The target is the CdiI immunity protein domain-containing protein from Amycolatopsis sp. WAC 04182.

Target sequence: MEGTQKFLRNYVADAGSLDELRDDAARTAAWNPRPIRAALRAIDALISDPPRDGTLSWIVEFDAGWVLDDPSDSGAIEFLYRITEVLREVLDRAQR

Starting antibody Fv, numbered sequentially along each chain: VH: EVQLVESGGGLVQPGGSLRLSCAASEFPFRFFAYSWVRQAPGKGLEWVSVIDHKGDTYYADSVKGRFTISRDSSKNTLYLQMNSLRAEDTAVYYCARDSFYDELLYWGQGTLVTVSS VL: DIQMTQPPSPLFASVGDRVTITCRASQSIGDDLAWYQQKPGKAPKLLIYKADDLESGVPSRFSGSGSETEFTLTISSLQPDDFATYYCQQDYSLPWTFGQGTKVEIK

A model of the two together, with the target as the first chain:
């Protein structure tokens, strides 16, 4: 949870789009990929065992600064998954 | 918490068929890739097959055309259909959930398949 | 296919020893290498991913190093719980392939 929240606040809240997130993450990964890898690990853990008290969507919207199309906890998990796809693309390119 | 439980192993004659199942935890199954990995008695690990989050499937050469990986996301269950079984297919079969880096992060306990006359 | 080669098994060691297990790839795989630990009758357990990143919950005495074709798993001070078989695995390109395993046994 905490690692995912930190990533959302530091990278997603300032991004106006997934393309901007991709660019920002790519700049980070060019000099150090480890923060991006850590974010992926944190998001994997969160998706795998999310809080079951119905607060996930609120936490994600608050830290990301993003209004979800589906504001349910399932919608929050979909959003987090989309973030992982962006981060994986970034890491693949940085490795090259 | 991700938990994986394999079932469907057993004794089968050469040329026979068997279907393995892997029950995953109830969270969204479709987000992840899943692999089958086998280990012959006293031997090392051999990757067998993967199905990715898009449903695309890939196989080791040793099983292509004989084995089919599939999934039913409504049941959070991974399958391996094994046809034309041979003695060299005798192994413990593990299912695993791949990480987003393609590492095998969560493993089941394994199910034994024995192919013998 | 990319062949992964580990040294002959077994490797004999005593509690407290520094243990080094090597893995060689038949072609460059960047840092796309994982290390797994397996104990008899148990499923493998991921220890190290991306050659040198420690999986959560794995003791800090484990470390990984290397890139391209040569990789090393190091146990800085062997503990009784560390007697097991260790596999390297490349996830650079399909088919993913494992080394033969290196069994660490009590000396």
């Amino acid at each position: 949870m905490e690692g995912t929240q930190k990533f959302l606040r530091n990278y997603v809240a300032d991004a106006g789009s997934l393309d901007e997130l991709r660019d920002d993450a790519a700049r980070t990964a060019a000099w150090n990929p480890r923060p991006i890898r850590a974010a992926l690990r944190a998001i994997d853990a969160l998706i795998s065992d999310p809080p079951r008290d119905g607060t996930l969507s609120w936490i994600v919207e608050f830290d990301a600064g993003w209004v979800l199309d589906d504001p349910s906890d399932s919608g929050a998990i979909e959003f987090l998954y989309r973030i992982t796809e962006v981060l994986r693309e970034v890491l693949d390119r940085a490795q090259r | 918490e991700v938990q994986l439980v394999e079932s469907g192993g057993g004794l089968v004659q050469p040329g026979g068929s068997l279907r393995l199942s892997c029950a995953a935890s109830e969270f969204p199954f479709r987000f992840f890739a899943y692999s089958w990995v086998r280990q012959a008695p006293g031997k090392g690990l051999e990757w067998v097959s993967v199905i990715d989050h898009k449903g695309d499937t890939y196989y080791a050469d040793s099983v292509k055309g004989r084995f089919t990986i599939s999934r039913d996301s409504s049941k959070n269950t991974l399958y391996l259909q094994m046809n034309s079984l041979r003695a060299e297919d005798t192994a413990v079969y593990y299912c695993a959930r791949d990480s987003f880096y393609d590492e095998l992060l969560y493993w089941g306990q394994g199910t034994l398949v024995t192919v013998s006359s | 296919d990319i062949q992964m080669t580990q040294p002959p098994s077994p490797l004999f060691a005593s509690v407290g020893d520094r243990v080094t297990i090597t893995c060689r790839a038949s072609q460059s795989i960047g840092d796309d290498l994982a290390w797994y630990q397996q104990k008899p009758g148990k499923a493998p357990k991921l220890l190290i991913y991306k050659a040198d990143d420690l999986e959560s919950g794995v003791p800090s005495r484990f470390s990984g190093s290397g890139s391209e074709t040569e990789f090393t798993l190091t146990i800085s001070s062997l503990q009784p719980d560390d007697f097991a078989t260790y596999y390297c695995q490349q996830d650079y390109s399909l088919p993913w392939t494992f080394g033969q395993g290196t069994k660490v046994e009590i000396k």

Every structure and outcome here is predicted, and none comes from measurement.

What does VL D32F + D53N do? VL D32 grazes target Q95, while VL D53 forms salt bridges with target R34 and R37. Predicted affinity decreases sharply, so the starting design remains the parent for the next trial. The variant has no reliable pose, but removing a negative charge beside two arginines is a plausible cause.

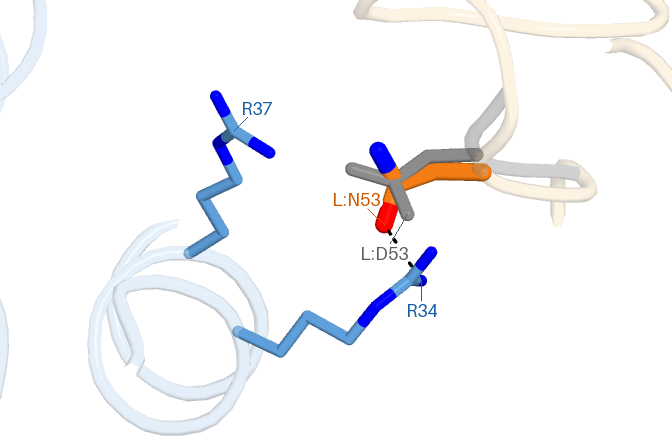
VL D53N with target R34 and R37, showing the old side chain in gray, the new one in orange and the target in blue. Each close-up shows one of several predicted models, with close polar atoms joined by dashes; the text counts only contacts that most of the models share.

How does VH E26Q + VL Y49N fare? VH E26 pairs with target R52, and the framework residue VL Y49 rests against target R41. Predicted binding is about the same, and the parent stays. VH Q26 finds no lasting partner and VL N49 only brushes R41. Either the old contacts are dispensable, or gains such as a salt bridge from VH D102 to target R88 compensate.

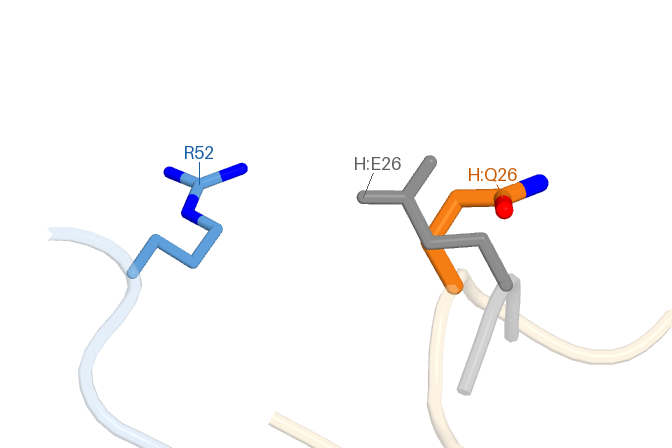
VH E26Q with target R52.

What about VL Y49N + E55Q? Both old residues meet target R41, the glutamate through a salt bridge. This variant is expected to be a much weaker binder and is dropped. It cannot be placed with confidence. Since Y49N is tolerated in the previous trial, the lost charge at VL 55 is the likelier cause.

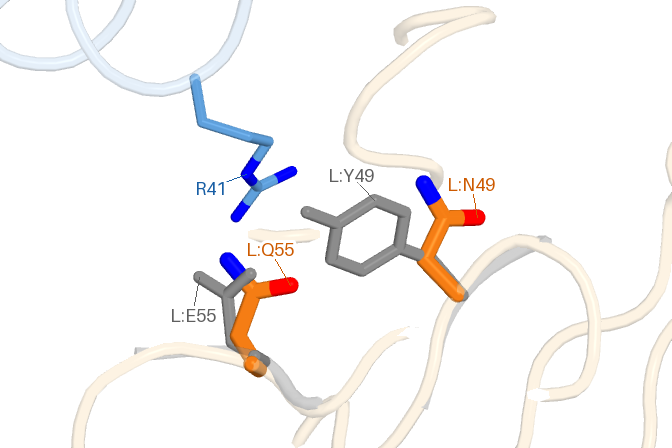
VL Y49N + E55Q overlaid on the parent's pose, with target R41.

What follows from VH S99A + VL D32F? VH S99 in CDR-H3 lightly touches target R41 and D44, as VL D32 in CDR-L1 does target Q95. The predicted effect is positive, and this becomes the parent. VH A99 keeps the same faint contacts, VL F32 packs against Q95, and VH Y101 trades packing on target R37 and L40 for hydrogen bonds to target D92 and the L91 backbone. The added ring may help, though neither mutation is tested alone.

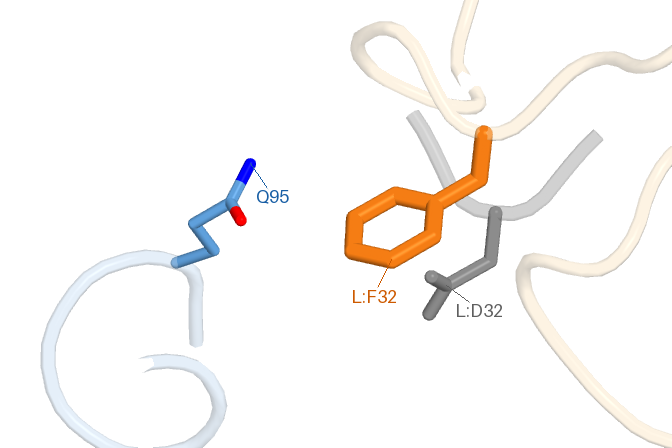
VL D32F with target Q95.

How does this parent respond to VL D53N + S56E? In CDR-L2, D53 bridges to target R34 and R37, while S56 has no stable contact. The variant is predicted to bind far worse and is set aside. VL N53 keeps only a hydrogen bond to R34, VL E56 finds no partner, and VH Y101 loses its new hydrogen bonds. Both trials containing D53N suggest that a negative charge matters at this particular spot.

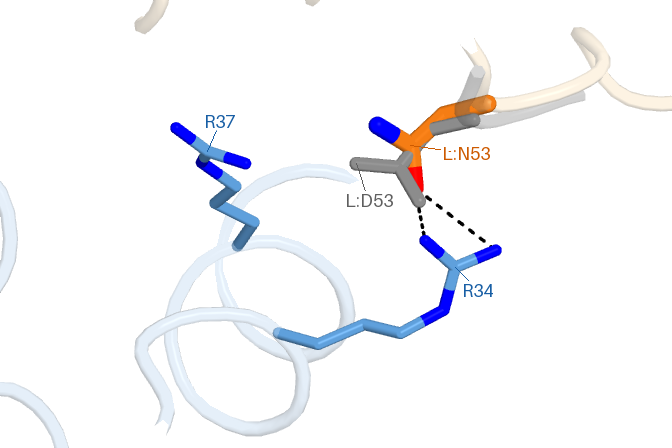
VL D53N with target R34 and R37.

What happens with VH H53N + Y101E? VH H53 in CDR-H2 skims target Y81 and R88, and VH Y101 contacts target L91 and D92. Predicted affinity increases, and both mutations carry forward. VH N53 hydrogen-bonds to Y81, and VH E101 lies against target R37 and L40, although VL D53 loses its bridge to R37. The new hydrogen bond, an extra acid near the target's arginines, or both could account for the gain.

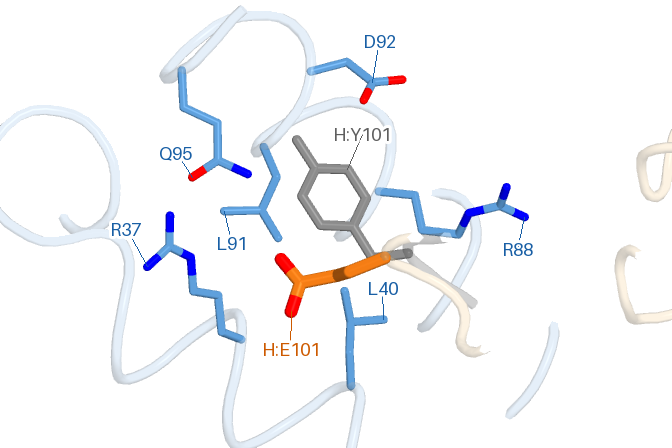
VH Y101E with target R37, L40, R88, L91, D92 and Q95.

Where does VH E103R + VL Y92V lead? VH E103 forms a salt bridge with target R41, and VL Y92 in CDR-L3 just reaches target R96. The pair is computed to be strongly unfavorable, so the parent stands. No dependable pose emerges, but an arginine facing R41 would probably turn attraction into repulsion.

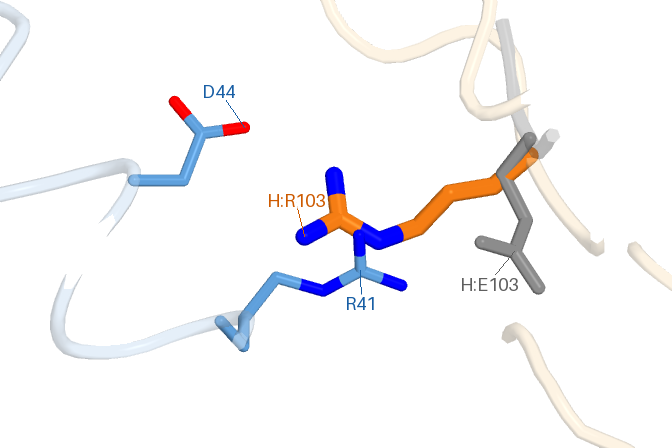
VH E103R overlaid on the parent's pose, with target R41 and D44.

What is the effect of VH F100D + VL F32W? VH F100 sits against target L40, D44, T84 and R88, and VL F32 against target Q95 and R96. Predicted affinity decreases greatly, and neither mutation is kept. The pose is uncertain. Aspartate would give up the ring's packing and bring a like charge near D44, though the bulkier tryptophan may also contribute.

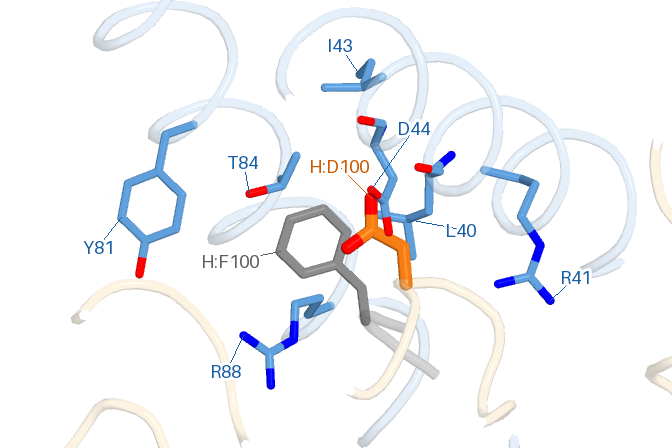
VH F100D overlaid on the parent's pose, with target residues including L40, D44, T84 and R88.

What comes of VH Y58N + D98F? Neither old residue, in CDR-H2 and CDR-H3 respectively, touches the target consistently. The variant is expected to be a stronger binder and becomes the parent. VH N58 still has no partner and VH F98 only grazes target D44, so direct contacts explain little. The effect may be indirect, since VH F100 gains packing on target I43 and I47, and VH F32 on D44.

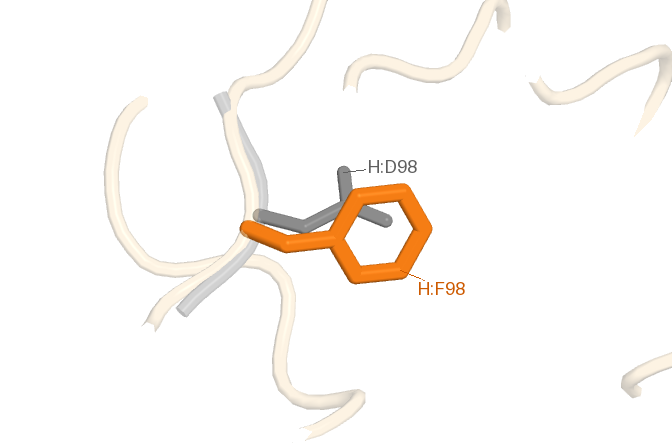
VH D98F, with no target residue near enough to draw.

How does VH R97K + F100Y compare? VH R97 makes a salt bridge with target D44 and a hydrogen bond with S48, while VH F100 nestles among target L40, I43, I47 and their neighbors. The predicted effect is strongly negative, and the parent is retained. Without a trustworthy pose, the reasons are tentative: lysine may not reproduce both of arginine's contacts, and a hydroxyl may fit poorly in a largely nonpolar site.

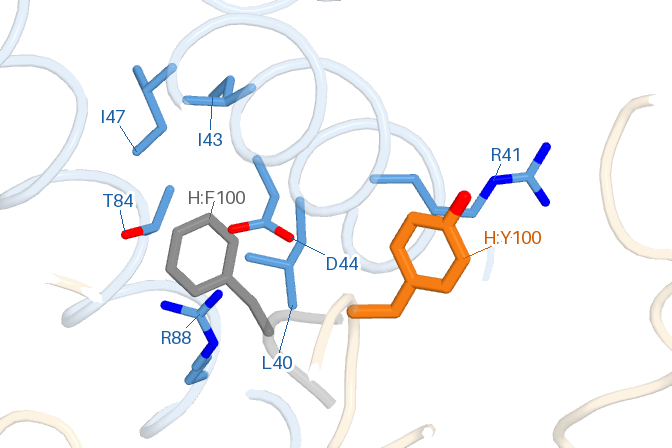
VH F100Y with target residues including L40, I43, D44 and I47.

What does VH F31L + E103D bring? VH F31 in CDR-H1 covers target I47, I77, E78 and Y81, and VH E103 pairs with target R41. The variant is predicted to bind worse and is dropped. VH D103 preserves the salt bridge, but VH L31 reaches only Y81, which points to lost packing as the likelier cost.

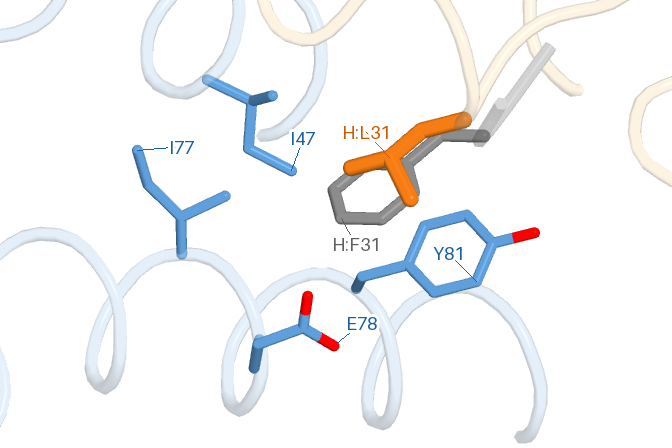
VH F31L with target I47, I77, E78 and Y81.

And VH N53D + VL E55K? VH N53 hydrogen-bonds to target Y81, and VL E55 bridges to target R41. A much weaker binder is expected, so the parent stays. The new contacts cannot be assigned reliably. Lysine probably repels R41, in line with the E55Q trial, but N53D may share the blame.

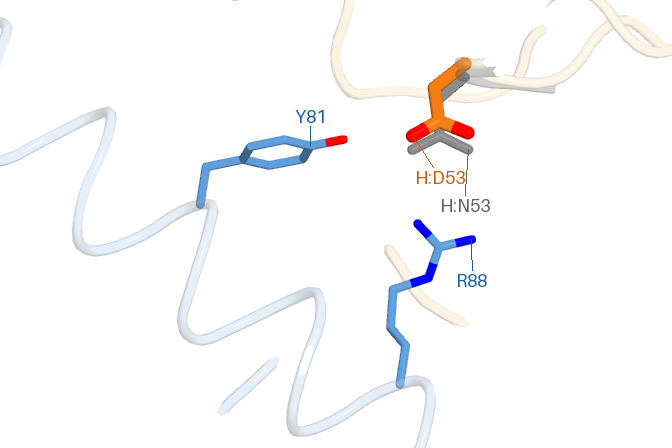
VH N53D overlaid on the parent's pose, with target Y81 and R88.

What if the pair is VH F32E + N53D? VH F32 lies against target D44 and I47, and VH N53 bonds to target Y81. The change is computed to be highly unfavorable and is discarded. No clear pose is found. A glutamate beside D44 plausibly replaces packing with repulsion, though the share due to N53D is again unknown.

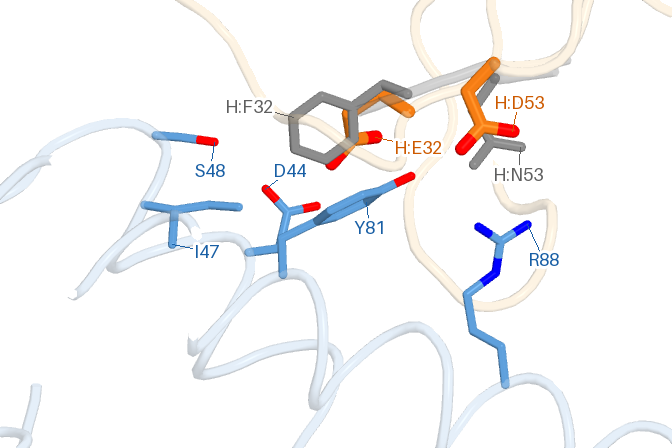
VH F32E + N53D overlaid on the parent's pose, with target D44, I47, S48, Y81 and R88.

How does VH F31Y + E101S turn out? VH F31 spans target I47, I77, E78 and Y81, while VH E101 touches target L40. Predicted affinity decreases, leaving the parent in place. VH Y31 gains a hydrogen bond to E78 and VH S101 one to target R41, but their packing on I47 and L40 disappears, and VH F100 loses target L40 and I43. The new bonds apparently do not repay the lost packing or charge.

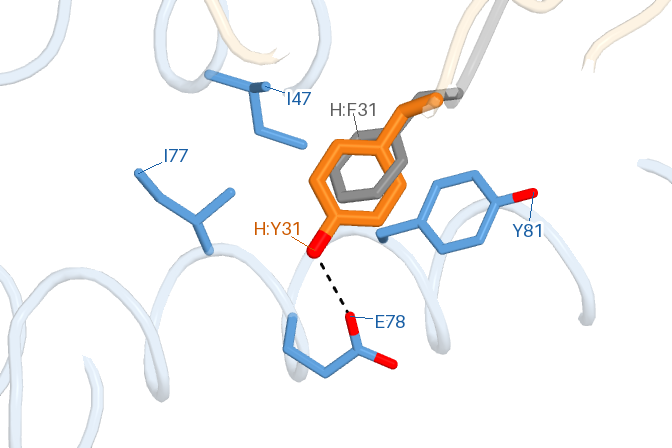
VH F31Y with target I47, I77, E78 and Y81.

What results from VH F32T + VL Y49S? VH F32 contacts target D44 and I47, and VL Y49 rests on target R41. The variant is predicted to bind far worse and is not kept. Its pose is unresolved. Because an earlier trial tolerates losing the VL Y49 ring, the lost VH F32 ring is the stronger suspect.

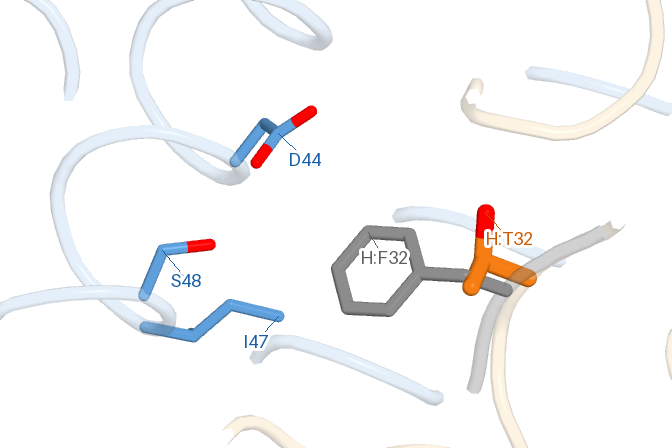
VH F32T overlaid on the parent's pose, with target D44, I47 and S48.

The best design overall carries VH H53N + Y58N + D98F + S99A + Y101E and VL D32F. It is predicted to bind far better than the start, with a confidently modelled interface.

Final sequence: VH: EVQLVESGGGLVQPGGSLRLSCAASEFPFRFFAYSWVRQAPGKGLEWVSVIDNKGDTNYADSVKGRFTISRDSSKNTLYLQMNSLRAEDTAVYYCARFAFEDELLYWGQGTLVTVSS VL: DIQMTQPPSPLFASVGDRVTITCRASQSIGDFLAWYQQKPGKAPKLLIYKADDLESGVPSRFSGSGSETEFTLTISSLQPDDFATYYCQQDYSLPWTFGQGTKVEIK

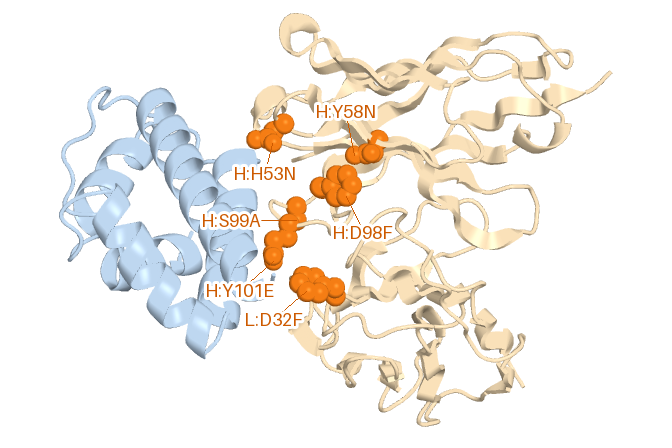
The final complex, with the target in pale blue, the binder in pale orange and side chains that differ from the start as orange spheres.

The predictions favor phenylalanines at VH 31, 32 and 100, covering the target's helical surface around L40, I43, I47, I77 and Y81. Beside them, they favor VH R97 against target D44 and S48, a neutral hydrogen-bonding residue at VH 53 against target Y81, and VL F32 against target Q95. The target's arginines call for acids: VL D53 for R34, VL D31 for R37, and VL E55 and VH E103 for R41.

The predictions argue against neutralizing or reversing the acids at VL 53, VL 55 and VH 103, and against shrinking the three VH rings or making them more polar. Since every trial pairs two mutations, these preferences for individual positions remain inferences.